# Minibinder design against Gemmataceae beta-hydroxyacyl-ACP dehydratase

Target sequence: MPPVPFIEPAQIDCSKIVADLDEIKRLNPHRDNMLQLHAIVFLDFEAMLIAGYKDVRSDEFWVSGHMPGYPLFPGVMMCEAAAQMISFYTKKLSLFGDNLLGLGGLDGARFRYPVRPGDRLLMIGKGIKVSRRITVFDVQGYVGSNLCFEVRVSGVPIPGQENINKVLEAPKS

Starting binder: MEVIPMVLTRKEMEELVERIKEKYGDKVTVKVKQLADDDVFLVIVKFKETGEVIVYHVTEREEQ

Structure prediction before any mutation:
Amino acid sequence: MPPVPFIEPAQIDCSKIVADLDEIKRLNPHRDNMLQLHAIVFLDFEAMLIAGYKDVRSDEFWVSGHMPGYPLFPGVMMCEAAAQMISFYTKKLSLFGDNLLGLGGLDGARFRYPVRPGDRLLMIGKGIKVSRRITVFDVQGYVGSNLCFEVRVSGVPIPGQENINKVLEAPKS
Amino acid sequence: MEVIPMVLTRKEMEELVERIKEKYGDKVTVKVKQLADDDVFLVIVKFKETGEVIVYHVTEREEQ
């Protein structure tokens, strides 16, 4: 029996962008092959709700090897995408100050439906505990009406943002 | 959506909410949400016409 959606996936209008990729990159440090979040399409800090998506491509690093001839987006990368959405939420509220969101835990992860190149993975997060010391969200990921995964993500502050800022601002030469 | 950090007493936070309601009247909704921290609040201001949101991230300080 599937869990109750935090927001019905069909009710989320993915064309109404709350934060685009530029805003995500401004707040989140993830880049290149590790960037797994492409837009935020719903954000409500009173309700502690967030939704965002990843468009899964056929040219991603995992496609040739997971699995050869039968590409499936790895479950652990779905969890990474969820963590990047929680990082956005945490950074947008400035909860961890000048610290990164470190992954403190993944709990109760279940993978129920495959995610393939060409799919849009819509993730919907509900805050369980939001504080300056820890952010805990339950996340449900959908392709269309299909629940693909669910996980509880815990984020904790870790130092390191200052070093990343230096790299991102450095001249390219 | 803009997030503005502040350090206020409880009374100063209440005064902020009242000033916002006085300035904008029925053009906004104002909600106060306490985070899991005992001393951290969000004052969430939504402009009805545009849908624009301003969030004050308030750290409560003690009265002098």

All structures and binding outcomes described here come from computation, and none has been measured.

## The binder's sheet and the loop facing target Arg132

Trial 1 combines K33Y, D39L and V40E, and predicted affinity is far lower than for the starting design, which remains the reference. In that design, Lys33 on strand 2 hydrogen-bonds to the backbone of target Glu46, loop residue Asp39 forms a salt bridge with target Arg132, and Val40 rests against the same arginine. The variant cannot be placed reliably, so its contacts are unknown.

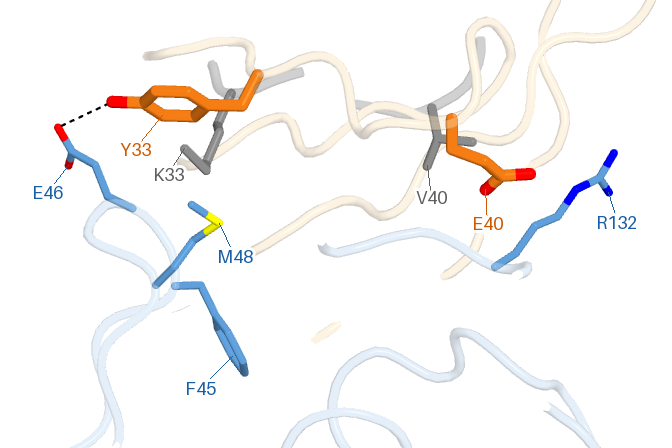
K33Y and V40E near target Phe45, Glu46, Met48 and Arg132, with old side chains in gray, new ones in orange and target residues in blue. Each close-up shows one of several predicted models, with close polar atoms joined by dashes; the text goes by what most predictions agree on, which may be fewer bonds.

Trial 2 makes P5V on strand 1, and the modelled interface improves. Pro5 has no consistent partner, whereas Val5 grazes target Ser94. So light a contact explains little, and the benefit may instead come from valine suiting a β-strand better than proline does. This variant becomes the reference.

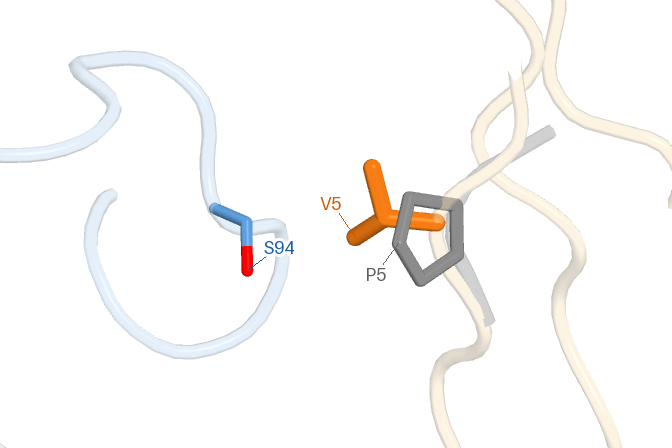
P5V beside target Ser94.

In trial 3, V3A, L35N and L42M are predicted to destabilize the complex severely. In the reference, Val3 lies against target Lys92 and Leu93, Leu35 against target Val130, and Leu42 against target Leu93. Disturbing these nonpolar contacts together is a plausible cause, but the variant has no dependable bound structure to confirm it.

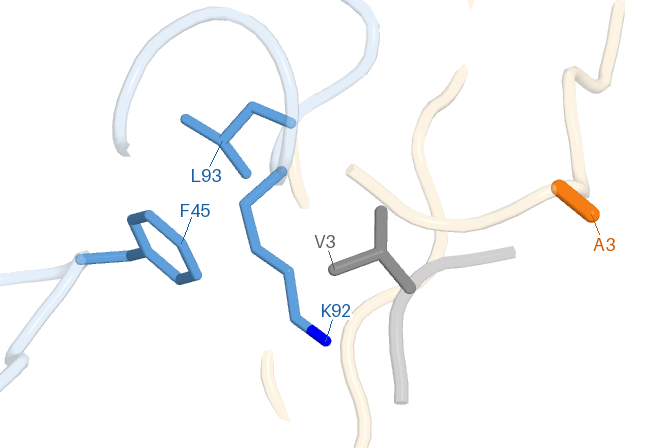
V3A, overlaid on the earlier design's pose, with target Phe45, Lys92 and Leu93.

Trial 4 pairs D39E with L42Y, and the variant is predicted to bind much more weakly. Glutamate keeps the charge that pairs with target Arg132 but extends its reach, while tyrosine puts a large ring where binder Leu42, on strand 3, meets target Leu93. Either could spoil the fit, and the binder's placement is too uncertain to say which.

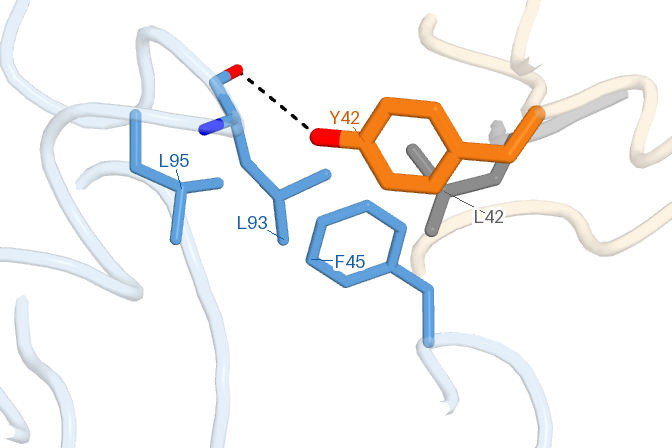
L42Y with target Phe45, Leu93 and Leu95.

Trial 5 introduces V3L and K31R, leaving predicted affinity essentially unchanged. Binder Leu3 keeps the contact with target Leu93 and touches Ser94 in place of Lys92. On strand 2, Arg31 preserves the salt bridge that lysine makes with target Glu46. These conservative substitutions appear tolerated together, but neither is carried forward.

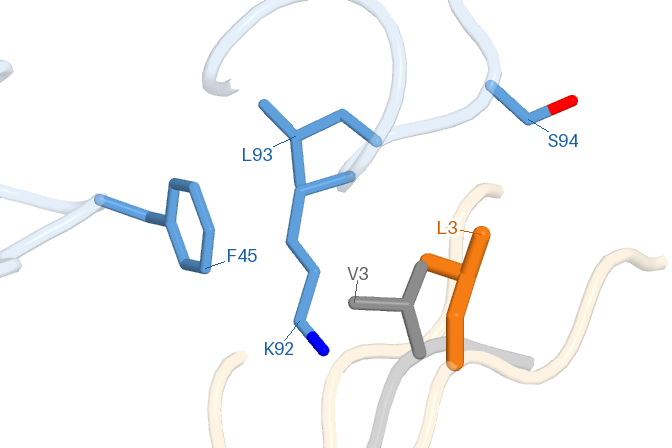
V3L with target Phe45, Lys92, Leu93 and Ser94.

## Around target Glu46 and the Lys129 to Arg133 segment

With K31T and L35P in trial 6, the modelled interface deteriorates sharply. Binder Thr31 trades the salt bridge to target Glu46 for a hydrogen bond. Pro35 still touches target Val130, but its loop neighbours let go: Ala36 loses its backbone hydrogen bond with Val130, and Asp37 loses its contact with target Ser131 and its bond to the Arg132 backbone. Proline may be distorting the loop, although the pair does not isolate its effect.

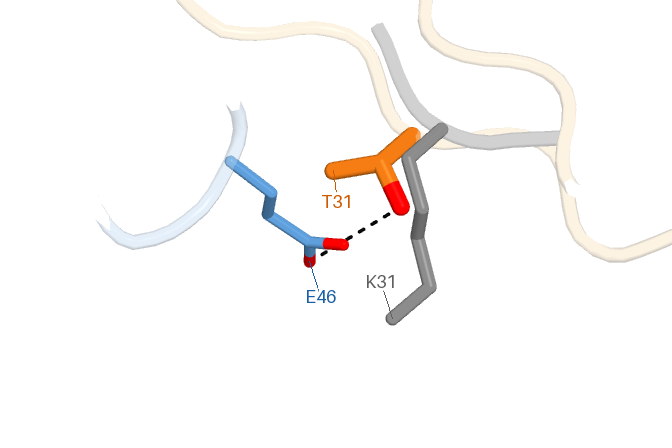
K31T beside target Glu46.

Trial 7 brings together D37E, V40L and V55I, and the predicted effect is strongly negative. Binder Glu37 retains aspartate's interactions, including a salt bridge with target Arg133, and adds a hydrogen bond to that residue's backbone. Leu40 stays against target Arg132, and Ile55 on strand 4 meets target Phe45 and Leu93 more fully than valine does. Although binder Val3 loses target Lys92, the contacts do not account for so large a decline.

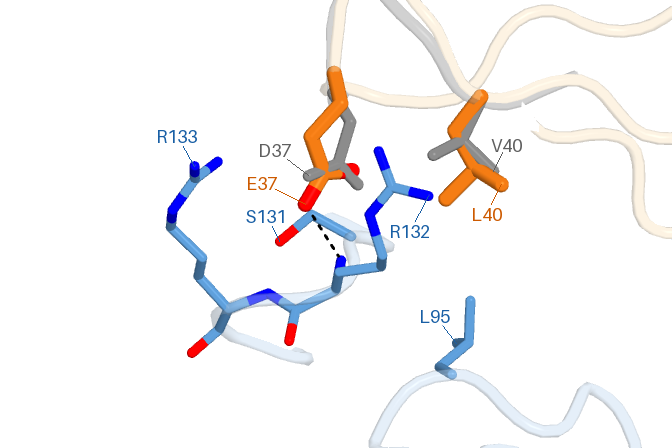
D37E and V40L with target Leu95, Ser131, Arg132 and Arg133.

Trial 8 makes V5N and D37K, and predicted affinity is much lower. No reliable binding arrangement emerges. Lysine replaces the acidic binder residue next to target Arg132 and Arg133, so charge repulsion is a reasonable inference. Asparagine may also contribute, as it favors strands less than the valine it replaces near target Ser94.

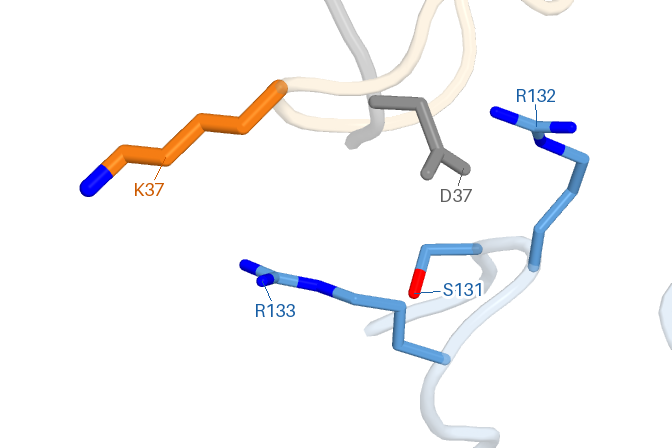
D37K with target Ser131, Arg132 and Arg133.

In trial 9, A36D, K48P and H57V are predicted to stabilize the complex. Binder Asp36 keeps alanine's backbone pairing with target Val130, adds a hydrogen bond to the Val130 backbone, and sets a negative charge beside target Lys129. On strand 4, His57 bonds to the backbone of target Leu93 and touches Ser94 and Leu95, whereas Val57 makes a nonpolar contact with Leu93.

Binder loop position 48 has no lasting target contact before or after, and elsewhere binder Lys46 gains a salt bridge with target Glu46. No single substitution can be credited, and all three enter the reference.

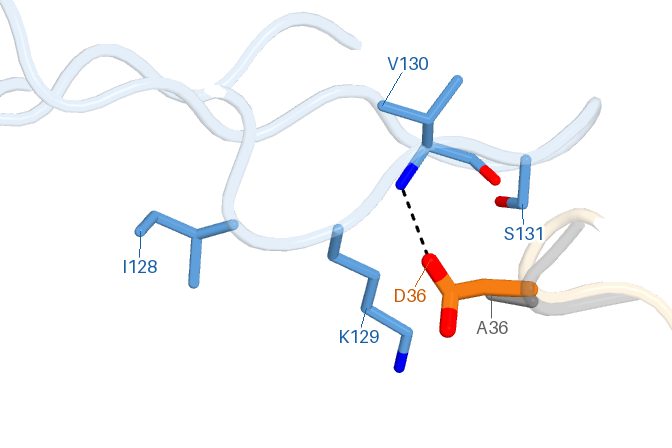
A36D with target Ile128, Lys129, Val130 and Ser131.

Trial 10 tests D36R alone, and the binder is predicted to bind far more weakly. Aspartate's hydrogen bonds to target Val130 disappear, and the arginine sits close to the likewise positive target Lys129. Farther away, binder Val3 and Lys33 stop packing against target Leu93 and Glu46, respectively. Repulsion probably unseats the loop and shifts the sheet with it.

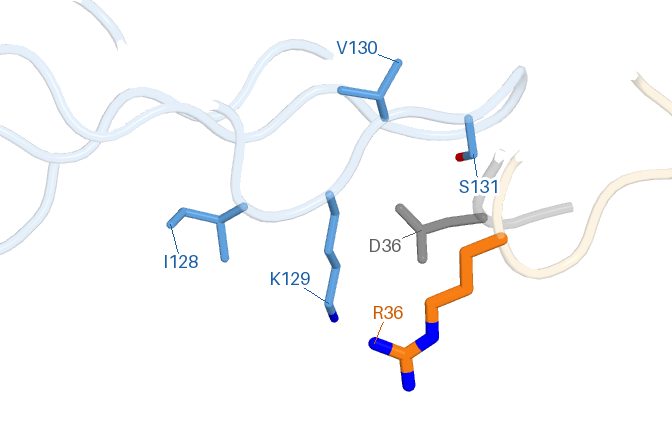
D36R with target Ile128, Lys129, Val130 and Ser131.

## The nonpolar surface at target Leu93 and Val130

Trial 11 combines L42Q and V57I, and the modelled interface deteriorates greatly. Where binder Leu42 lies against target Leu93, Gln42 only brushes target Phe45. Ile57 keeps valine's contact with Leu93, while binder Lys33 loses its packing against target Glu46. Putting a polar amide on this nonpolar surface seems the likelier cause, though isoleucine's added bulk cannot be excluded.

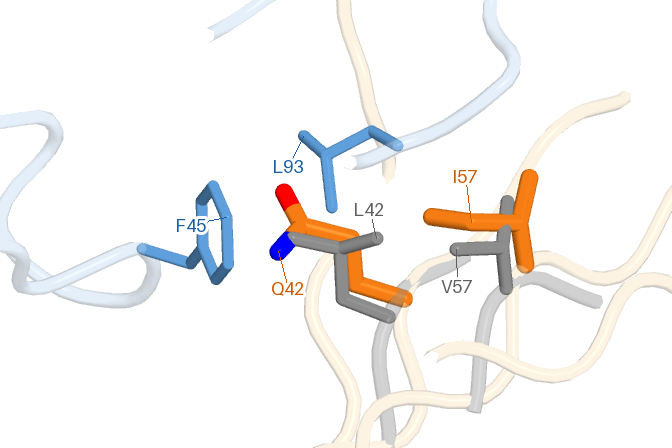
V57I and L42Q with target Phe45 and Leu93.

For V5I, L35H and D37S in trial 12, predicted affinity is far lower. Binder Ile5 sits more firmly against target Ser94, and His35 still touches target Val130. Ser37 disengages, and binder Asp38 takes over the contacts with target Ser131 and the Arg132 backbone. Binder Met1, Val3 and Lys31 also lose interactions with target Lys92, Leu93 and Glu46, respectively, suggesting a shift that extends beyond the loop.

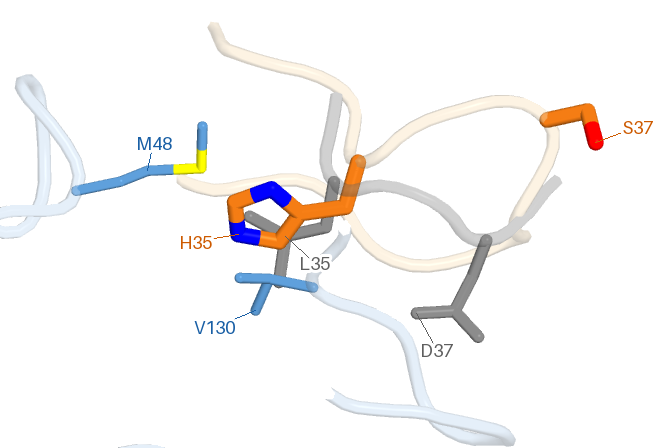
D37S and L35H, with the old binder overlaid on the new pose, near target Met48 and Val130.

Trial 13 makes the single substitution L35F, which is predicted to destabilize the complex greatly. The ring reaches target Leu93 and Leu95 as well as Val130, leucine's partner, and binder Asp38 engages target Ser131 and Arg132. However, binder Val3 leaves target Leu93, and the hydrogen bonds from Met1 to target Lys92 and from Lys33 to target Glu46 are lost. The larger side chain appears to gain local contact at the expense of how the whole binder sits.

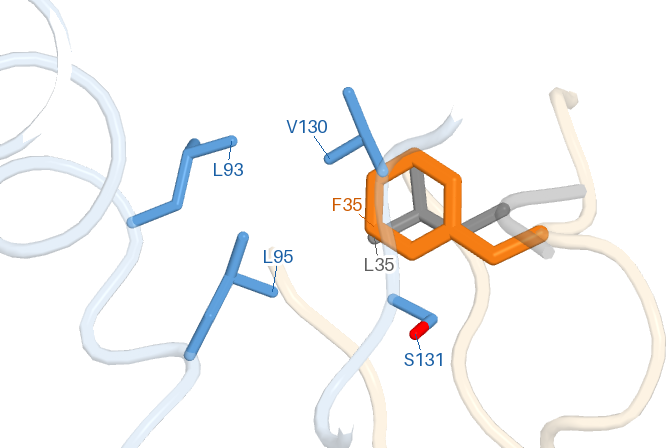
L35F with target Leu93, Leu95, Val130 and Ser131.

Trial 14 pairs D37L with L42Q, and the predicted effect is heavily negative. The binder gives up both an acidic residue beside target Ser131 and Arg132 and a nonpolar one against target Leu93. Each replacement looks chemically mismatched to its surroundings, but there is no trustworthy bound structure from which to read new contacts.

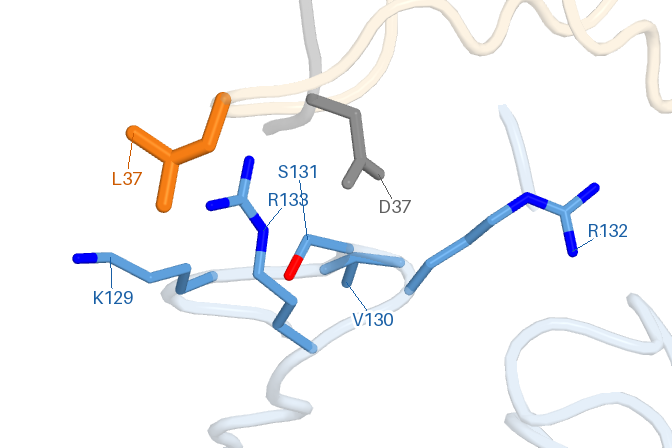
D37L with the target segment from Lys129 to Arg133.

## Target Asp44, Phe45 and Glu46

With K46R and V55Y in trial 15, the binder is predicted to bind more tightly. On strand 3, Lys46 pairs only with target Glu46, whereas arginine's broad guanidinium group bridges both target Asp44 and Glu46. Binder Val55 merely skims target Phe45 and Leu93, but Tyr55 lies against Phe45 and hydrogen-bonds to its backbone. Binder Leu42 now meets Phe45 too.

These gains apparently outweigh the loss of binder Met1's hydrogen bond to target Lys92 and of packing by binder Lys31 and Lys33 against target Glu46. Both substitutions join the reference, with their separate contributions unresolved.

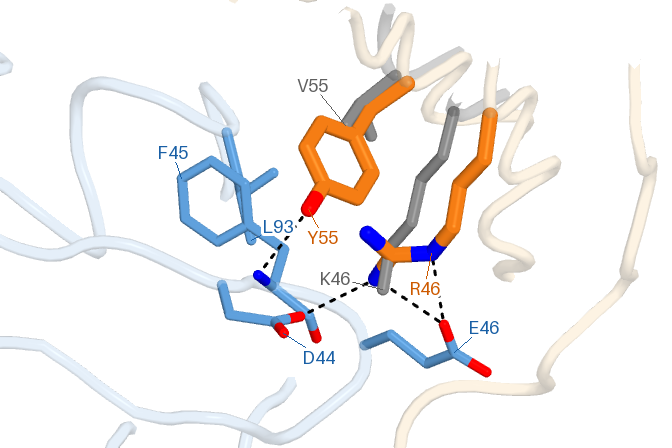
K46R and V55Y with target Asp44, Phe45, Glu46 and Leu93.

Trial 16 tests K31A, and the predicted effect is about neutral. Alanine gives up the salt bridge with target Glu46 and hardly reaches it, while binder Lys33 regains its packing there. The bridge seems dispensable, perhaps because binder Arg46 already pairs with that glutamate. The reference keeps Lys31.

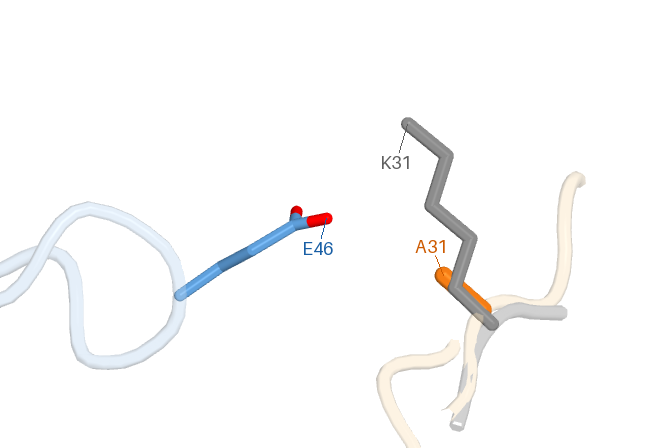
K31A beside target Glu46.

## The interface as a whole

The best design is that of trial 15. It carries P5V, A36D, K46R, K48P, V55Y and H57V, its interface is modelled with confidence, and its predicted affinity is far higher than that of the starting binder.

Final binder: MEVIVMVLTRKEMEELVERIKEKYGDKVTVKVKQLDDDDVFLVIVRFPETGEVIYYVVTEREEQ

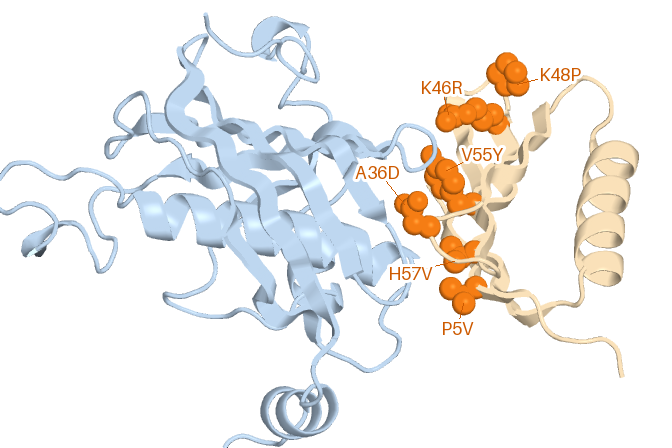
The whole final complex, with the target in pale blue, the binder in pale orange and side chains that differ from the start as orange spheres.

Along the target's basic segment from Lys129 to Arg133, the predictions favor an acidic binder loop, with Asp36 bonded to the Val130 backbone and Asp37 engaging Arg132 and Arg133. Binder Val40 and Thr59 also contact Arg132. Arginine at position 36 is strongly disfavored, and every variant replacing Asp37 fares much worse, though always with other substitutions present. Leucine is preferred at position 35, where phenylalanine appears too bulky and proline is suspect.

Over target Phe45 and Leu93, the predictions favor nonpolar side chains at binder Met1, Val3, Leu42 and Val57, with valine rather than proline at position 5. Leu42 is best retained, although its replacements are tested only in combinations.

Around target Asp44 and Glu46, they favor binder Arg46 spanning both acids, together with Tyr55 offering a ring and a hydrogen bond to target Phe45. Binder Lys33 holds the Glu46 backbone and Ile44 rests against that residue, while the charge at position 31 appears optional. Throughout, added bulk is best avoided where it displaces existing hydrogen bonds to the target's backbone without comparable polar contacts in return.